Reading an antibody interface with a nucleotidyltransferase domain-containing protein

Target sequence: MGTWETIRKIYEKKREEREELRRRMIRKVLKALDRLSENVEFEEAVIFGSIVKPFCFTELSDVDVAFKGLERDKLFYAAAFLSDEIGRDVDVVELESIRFADRITREGLRWRRGSSC

Starting antibody Fv: VH: QVQLQESGPGLVKPSETLSLTCSVSGGSFKRIYWTWIRQPPGKGLEWVGYIFSSGSADYNPSLKSRITISVAPSKNHFSLELTSMTAADTAVYYCARDGIYIEDPAEYWGQGTLVTVSS VL: DIVMTQSPVSLPVTPGEPASISCNSSQSLVYGDGKIYLDWYLQKPGQSPKLMIYLVSNRNFGVPDRFSGSGSGTDFTLKISRVEAEDVGVYYCMQAWNDGFTFGPGTRVDIK

The predicted pose of the binder on its target:
């Protein structure tokens, strides 16, 4: 009886720690996007992947960001900038170049220029 | 050079749970829709469900209460569990990989595995 | 629920002649991003299905240019300008929107 109460408590603690990491990382990414937008033009950005799914983000997870209106020659700069700002790998795609953009946008967390006012 | 292979039992008793695994060699697990499709003998294709690499899943509404799809990137596979099997679930089951890019879908299918529901 | 229909059910063809397959959806497949989520698959005898055309008109790699797709929000057509013996099989249209994937019932293309 005590053994599985202990196992359950360990599981619940790890689960809570993952949620705190996920939420902190979302805030970091949103702030990094605000800073990126000061020097690079884009209309929208969507955070997607494991970071937007409850309890699915870990210290080993990458961050995925999709942009609308970002010039193709800025993709590497944006990925590098965001990766430096948040301290882990950021994968970047153009919403215009993907087959399932509508699904990704609906499942993701949206950043828009001007939303910080 | 991506290859997919379905594995699991070819015979399942009525009311039991089907468990299938799709083994994936080559290619990335990032930004991929991992999909199960089935085809009853002599009939058309029916989508069973998918899991996006992030863990977000969606299922055929007619099967939704009986399906679980999961992905294990560290083991290079994804799986299907379908509960409460009946004769209507007899079909060839395919796994498929579908990328998100317009320029190259990078779409691949397994060979399919026949699953028969019989006493 | 989106219902997909196809016509004809069976299409006997003569090599060298054109062929046309129709697909209809019960709802518009044009969504908020402006894209139209309609794909075509071919299942050759004894093989797994293969993606031929996606987003109405984009040919997948390795698909000959004798295949073309066209259409609008509910009505879609796959055309083969000059049918070859290797084109036999069952052609499925599929909607790839939001409520999962729905295949049409298939059109069987066979040599006369």
């Amino acid at each position: 009886m005590g053994t599985w109460e202990t196992i359950r408590k360990i599981y619940e603690k790890k689960r809570e720690e993952r949620e705190e990491l996920r939420r902190r990382m979302i805030r970091k990414v949103l702030k990094a996007l605000d800073r990126l937008s000061e020097n690079v033009e884009f209309e929208e950005a969507v955070i997607f992947g494991s970071i937007v799914k409850p309890f699915c983000f870990t210290e080993l997870s990458d961050v995925d960001v999709a942009f609308k209106g970002l010039e193709r020659d800025k993709l590497f700069y944006a990925a590098a900038f965001l990766s430096d700002e948040i301290g882990r790998d950021v994968d970047v795609v153009e919403l215009e170049s993907i087959r399932f953009a509508d699904r990704i946008t609906r499942e993701g967390l949206r950043w828009r220029r001007g939303s910080s006012c | 050079q991506v290859q997919l292979q379905e594995s699991g039992p070819g015979l399942v008793k009525p009311s039991e749970t089907l468990s299938l695994t799709c083994s994936v060699s080559g290619g990335s697990f990032k930004r991929i829709y991992w999909t199960w499709i089935r085809q009853p003998p002599g009939k058309g294709l029916e989508w069973v469900g998918y899991i996006f690499s992030s863990g977000s899943a969606d299922y055929n509404p007619s099967l939704k209460s009986r399906i679980t799809i999961s992905v294990a990137p560290s083991k290079n596979h994804f799986s299907l569990e379908l509960t409460s099997m009946t004769a209507a679930d007899t079909a060839v089951y395919y796994c498929a990989r579908d990328g998100i890019y317009i320029e190259d879908p990078a779409e691949y299918w397994g060979q399919g595995t026949l699953v028969t529901v019989s006493s | 629920d989106i219902v997909m229909t196809q016509s004809p059910v069976s299409l006997p063809v003569t090599p060298g002649e054109p062929a046309s397959i129709s697909c209809n959806s019960s709802q518009s497949l044009v969504y908020g991003d402006g894209k139209i989520y309609l794909d075509w698959y071919l299942q050759k005898p004894g093989q797994s299905p293969k993606l031929m055309i996606y987003l109405v008109s984009n040919r997948n790699f390795g698909v000959p240019d004798r295949f073309s797709g066209s259409g609008s929000g509910t009505d879609f057509t796959l055309k083969i300008s000059r049918v070859e013996a290797e084109d036999v099989g069952v052609y499925y249209c599929m909607q790839a929107w939001n409520d999962g994937f729905t295949f049409g019932p298939g059109t069987r293309v066979d040599i006369k």

The site on this nucleotidyltransferase domain-containing protein includes an acidic patch (Asp62, Asp64, Asp91), hydrophobic residues (Phe48, Val93, Ile98, Phe100) and basic ones (Arg99, Arg103, Arg106). Numbering runs sequentially along each chain, without an antibody numbering scheme. All structures and binding effects here are computed, and none has been tested experimentally. Each variant is compared with the parent sequence, the best design so far.

1. Q: Is predicted binding diminished in the heavy-chain Ser54→Asp / light-chain Lys35→Tyr variant? A: Yes, diminished. In the parent sequence, Ser54 rests against target Gly49, while Lys35 grazes target Leu95, Glu96, Ile98 and Ala101. The variant cannot be placed reliably on the target, so its contacts offer no explanation, and neither substitution can be singled out.

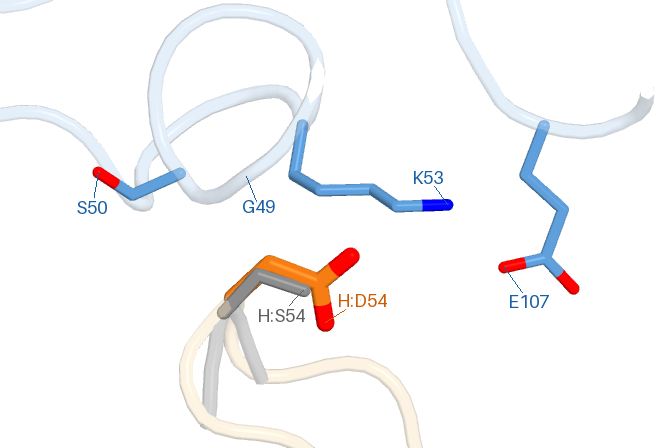
Heavy-chain Ser54→Asp near target Gly49, Ser50, Lys53 and Glu107, with the old side chain gray, the new one orange and target residues blue. Only one of the repeated predictions is pictured each time, with dashes for its possible hydrogen bonds; some don't hold up in repeat predictions, and the text doesn't count them.

2. Q: Should the heavy-chain Arg31→Tyr / Ala57→Pro variant bind worse than the parent sequence? A: No, it is predicted to bind better, and both substitutions carry forward. Arg31 forms salt bridges with target Asp64 and Asp91. Tyr31 gives these up but hydrogen-bonds to Asp64 and still lies against target Phe48 and Val93. Heavy-chain Lys30 gains a salt bridge to target Asp64, and light-chain Asp33 meets target Asp102. An aromatic ring may suit this partly hydrophobic spot while the neighboring lysine balances the charge. Position 57 makes no steady target contact either way, but proline could stiffen its loop, so the credit cannot be divided.

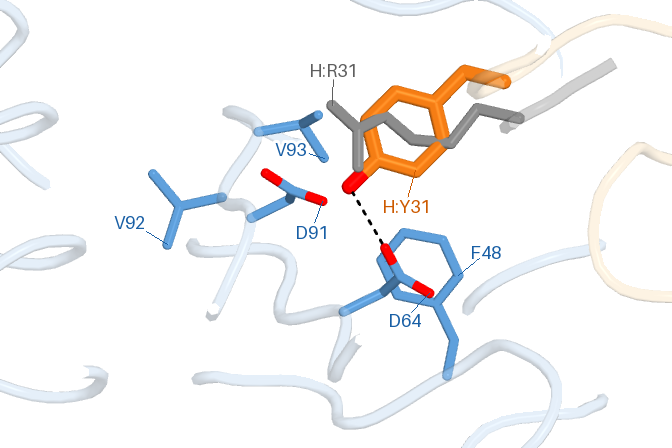
Heavy-chain Arg31→Tyr with target Phe48, Asp64, Asp91 and Val93.

3. Q: Which tag fits the heavy-chain Ile100→Leu variant: better, worse or tie? A: Worse, by prediction. Ile100, in CDR-H3, nestles against target Ile98 and Phe100 and shares a backbone hydrogen bond with target Arg99. Leucine keeps the bond and the Ile98 contact but loses Phe100, suggesting that side-chain shape matters here as well as hydrophobicity.

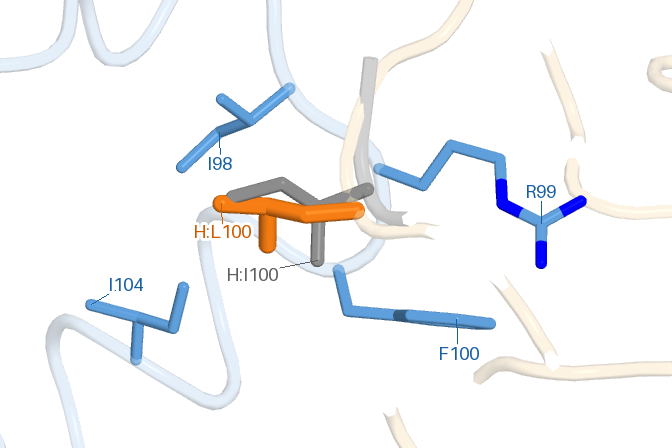
Heavy-chain Ile100→Leu with target Ile98, Arg99, Phe100 and Ile104.

4. Q: What is the predicted effect of heavy-chain Ile102→Val on binding? A: Negative. Both residues form a backbone hydrogen bond with target Ser97 and touch Ser97, Ile98 and Arg99. Contacts elsewhere come and go without clearly explaining the result. The smaller valine may fill the space less well.

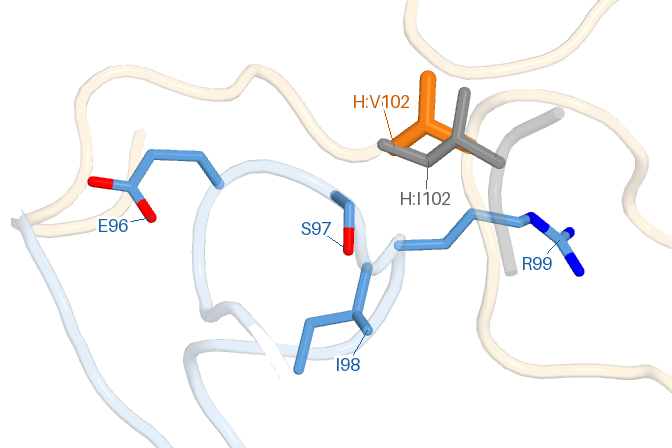
Heavy-chain Ile102→Val with target Glu96, Ser97, Ile98 and Arg99.

5. Q: Does computed binding rise after heavy-chain Pro105→Thr? A: No, it falls sharply. Either residue only brushes target Arg99, so contacts do not account for the drop. Proline restricts the backbone and may hold CDR-H3 in a useful shape.

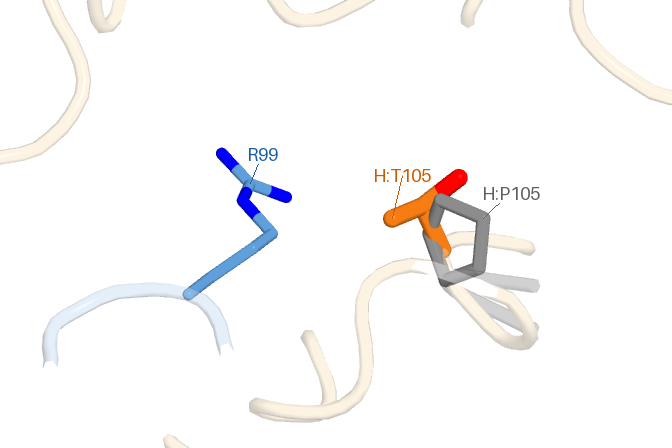
Heavy-chain Pro105→Thr with target Arg99.

6. Q: Is modeled binding diminished in the heavy-chain Tyr101→Lys variant? A: Yes, greatly. Tyr101 lies across target Val93 and Ile98, whereas the lysine variant yields no dependable bound arrangement. A flexible, charged side chain is probably a poor replacement for a ring on this hydrophobic surface.

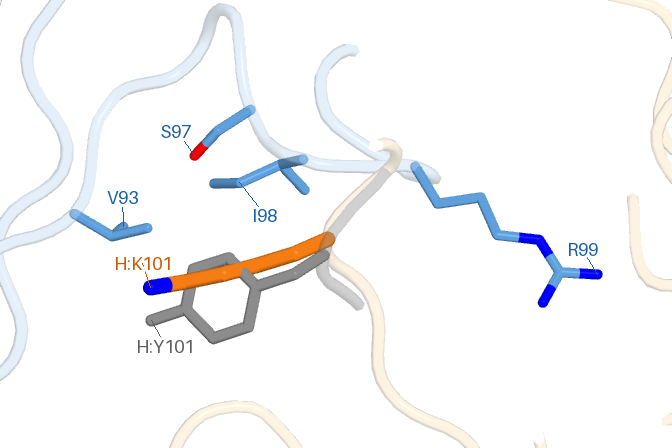
Heavy-chain Tyr101→Lys with target Val93, Ser97, Ile98 and Arg99.

7. Q: Should the heavy-chain Tyr33→Phe / light-chain Ala96→Trp variant bind worse than the parent sequence? A: Yes, it is expected to bind worse. Position 33 keeps its contact with target Phe100 without the hydroxyl. Position 96 trades a backbone hydrogen bond to target Arg103 for contact with Arg99 and Phe100, and the antibody shifts on the target. Tryptophan's bulk may cause that shift, but neither substitution is tested alone.

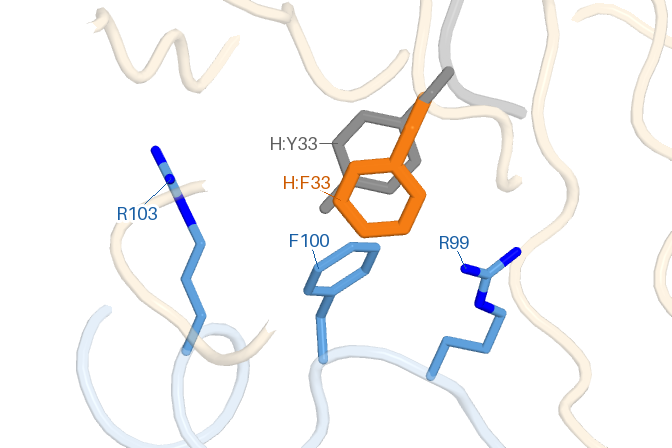
Heavy-chain Tyr33→Phe with target Arg99, Phe100 and Arg103.

8. Q: Is the heavy-chain Tyr31→Asn variant better, worse or tied? A: Worse, in the model. Tyrosine touches target Phe48 and Val93 and hydrogen-bonds to Asp64, while asparagine only skims Phe48. A short polar side chain apparently lacks the reach and surface that this CDR-H1 position needs.

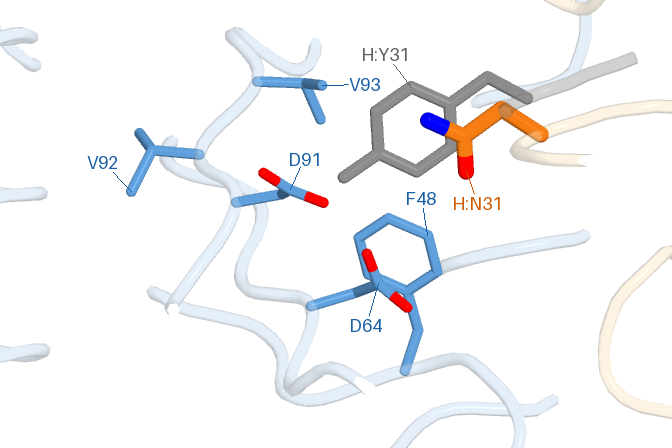
Heavy-chain Tyr31→Asn with target Phe48, Asp64, Asp91 and Val93.

9. Q: What is the computed effect of heavy-chain Asp98→Trp / Gly99→Thr? A: Negative. Asp98 forms a salt bridge with target Arg99, whereas tryptophan finds no steady partner. Position 99 makes only glancing contact before and after, and heavy-chain Tyr101 loses target Val93. The missing charge pair is a plausible cause, though replacing glycine could also strain the loop.

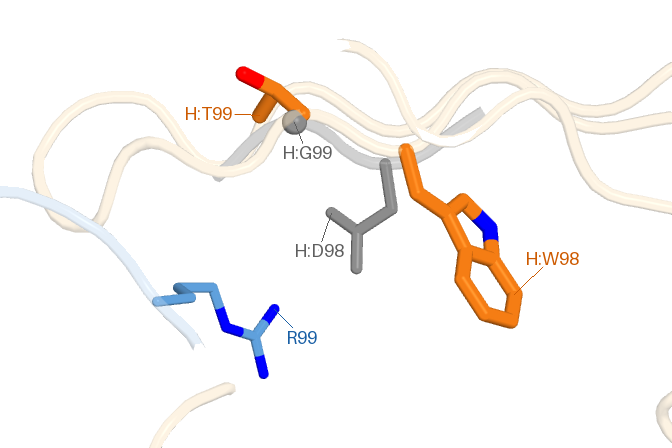
Heavy-chain Asp98→Trp / Gly99→Thr with target Arg99.

10. Q: Does predicted binding rise after heavy-chain Tyr50→Val? A: No, it falls. Tyr50, in CDR-H2, both leans on target Arg103 and hydrogen-bonds to it. Valine hardly reaches that arginine and has no hydroxyl to offer, which likely explains the loss.

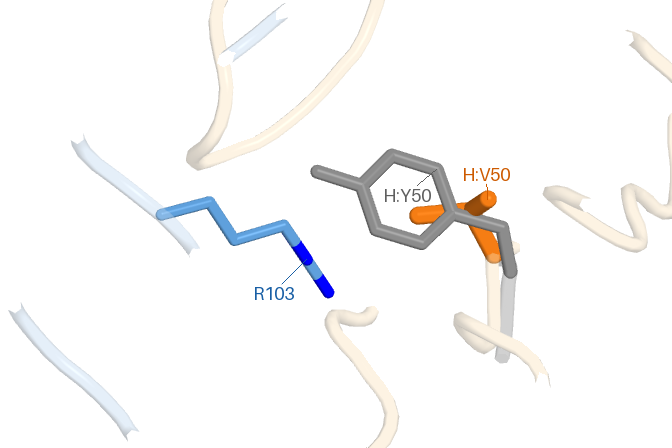
Heavy-chain Tyr50→Val with target Arg103, the earlier antibody overlaid on the new pose.

11. Q: Is expected binding diminished in the heavy-chain Tyr33→Glu variant? A: Yes, by a large margin. Tyr33 sits against target Phe100, and with glutamate no trustworthy model of the complex emerges. Removing an aromatic partner and putting a charge beside a hydrophobic ring may both be costly.

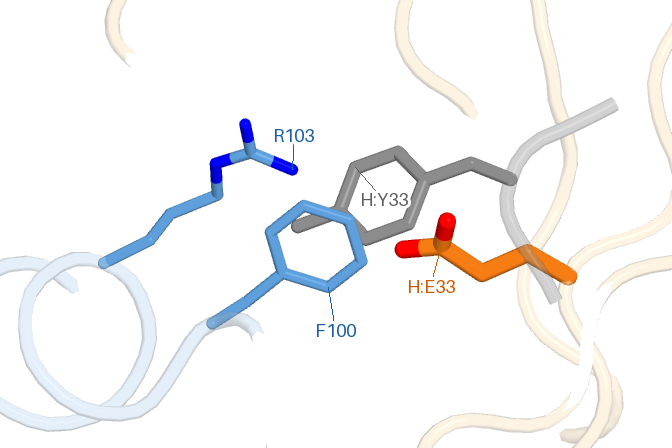
Heavy-chain Tyr33→Glu with target Phe100 and Arg103.

12. Q: Should the light-chain Gly100→Thr variant bind worse than the parent sequence? A: Yes, weaker binding is predicted. This CDR-L3 glycine lightly touches target Arg103, while threonine makes no lasting contact. Light-chain Asp99 gains a salt bridge to target Arg106, but light-chain Tyr37 no longer rests against target Phe100. The loop may depend on glycine's small size or backbone freedom.

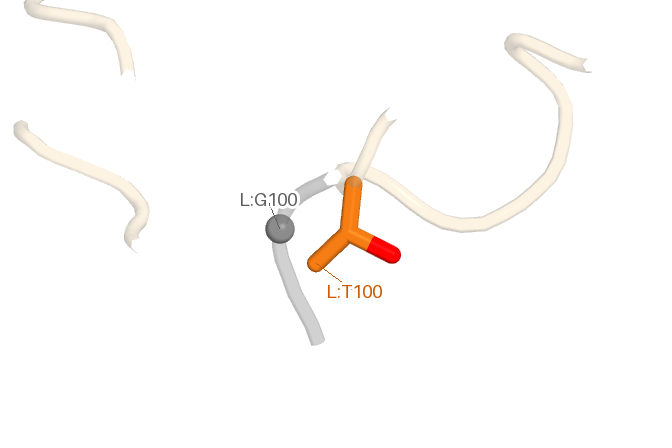
Light-chain Gly100→Thr, with no target residue near enough to draw.

13. Q: Which tag fits the heavy-chain Gly99→Glu / Ile100→Phe variant: better, worse or tie? A: Far worse, by prediction. In the parent sequence, Gly99 grazes target Arg99 and Phe100, and Ile100 fits against target Ile98 and Phe100. The variant has no reliable placement. Larger side chains may crowd this stretch of CDR-H3, but their separate effects are unknown.

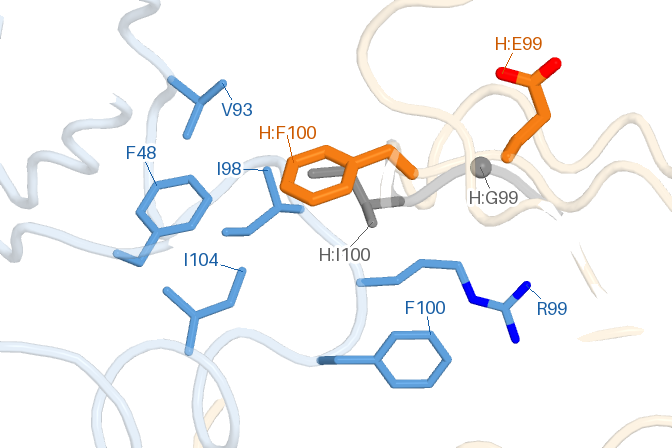
Heavy-chain Gly99→Glu / Ile100→Phe with target Phe48, Val93, Ile98, Arg99, Phe100 and Ile104.

14. Q: What is the modeled effect of light-chain Tyr37→Asp? A: Positive, and the substitution is kept. Tyr37, in CDR-L1, touches target Arg99 and Phe100 and hydrogen-bonds to the Phe100 backbone. Aspartate retains both interactions with Phe100 but lets go of Arg99. Light-chain Tyr54 now meets target Arg99, light-chain Ala96 meets target Phe100, and the backbone of light-chain Trp97 hydrogen-bonds to target Arg106. A smaller, acidic residue may let the light chain settle closer to this arginine-rich region. Light-chain Asp33 loses target Asp102, as in several rejected variants, so that contact seems dispensable.

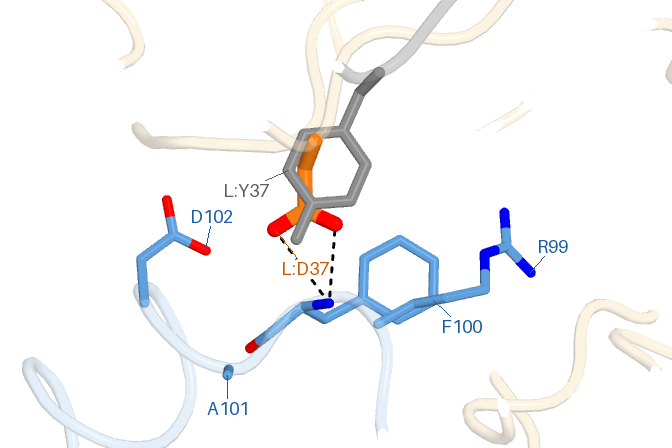
Light-chain Tyr37→Asp with target Arg99, Phe100, Ala101 and Asp102.

The best design overall combines heavy-chain Arg31→Tyr / Ala57→Pro with light-chain Tyr37→Asp. It is predicted to bind far better than the starting antibody, with moderate confidence in the modeled interface.

Final sequence: VH: QVQLQESGPGLVKPSETLSLTCSVSGGSFKYIYWTWIRQPPGKGLEWVGYIFSSGSPDYNPSLKSRITISVAPSKNHFSLELTSMTAADTAVYYCARDGIYIEDPAEYWGQGTLVTVSS VL: DIVMTQSPVSLPVTPGEPASISCNSSQSLVYGDGKIDLDWYLQKPGQSPKLMIYLVSNRNFGVPDRFSGSGSGTDFTLKISRVEAEDVGVYYCMQAWNDGFTFGPGTRVDIK

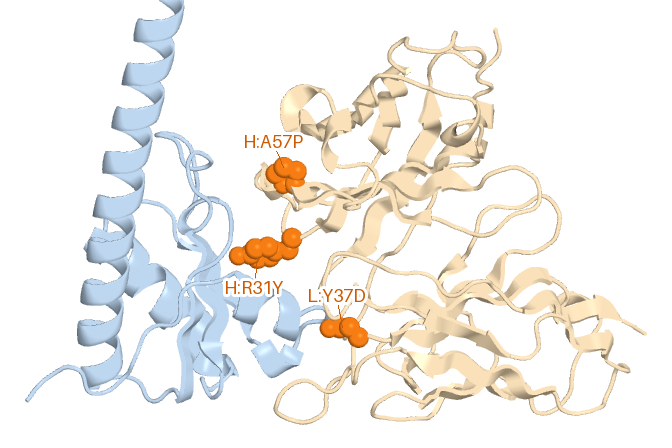
The final complex, with the target pale blue, the antibody pale orange and side chains that differ from the start as orange spheres.

What does this target want from a binder? At its acidic patch, the predictions favor a design with heavy-chain Lys30 supplying salt bridges and Tyr31 spanning polar and hydrophobic residues. Along target Val93 and Ser97 to Phe100, they favor heavy-chain Ile100, Tyr101 and Ile102, which together provide hydrophobic fit and backbone hydrogen bonds, probably supported by Pro105. Target Arg99 pairs with acidic heavy-chain Asp98 and light-chain Asp39. Target Phe100 suits an aromatic ring at heavy-chain 33 and a small hydrogen-bond acceptor at light-chain 37, while target Arg103 suits heavy-chain Tyr50.

The predictions disfavor putting the tested charges in place of heavy-chain Tyr33 or Tyr101, shortening heavy-chain Tyr31 or Tyr50, and reshaping the CDR-H3 isoleucines even modestly. They also argue against adding bulk at heavy-chain 98 to 100, or giving up heavy-chain Pro105 or light-chain Gly100, however light their contacts appear.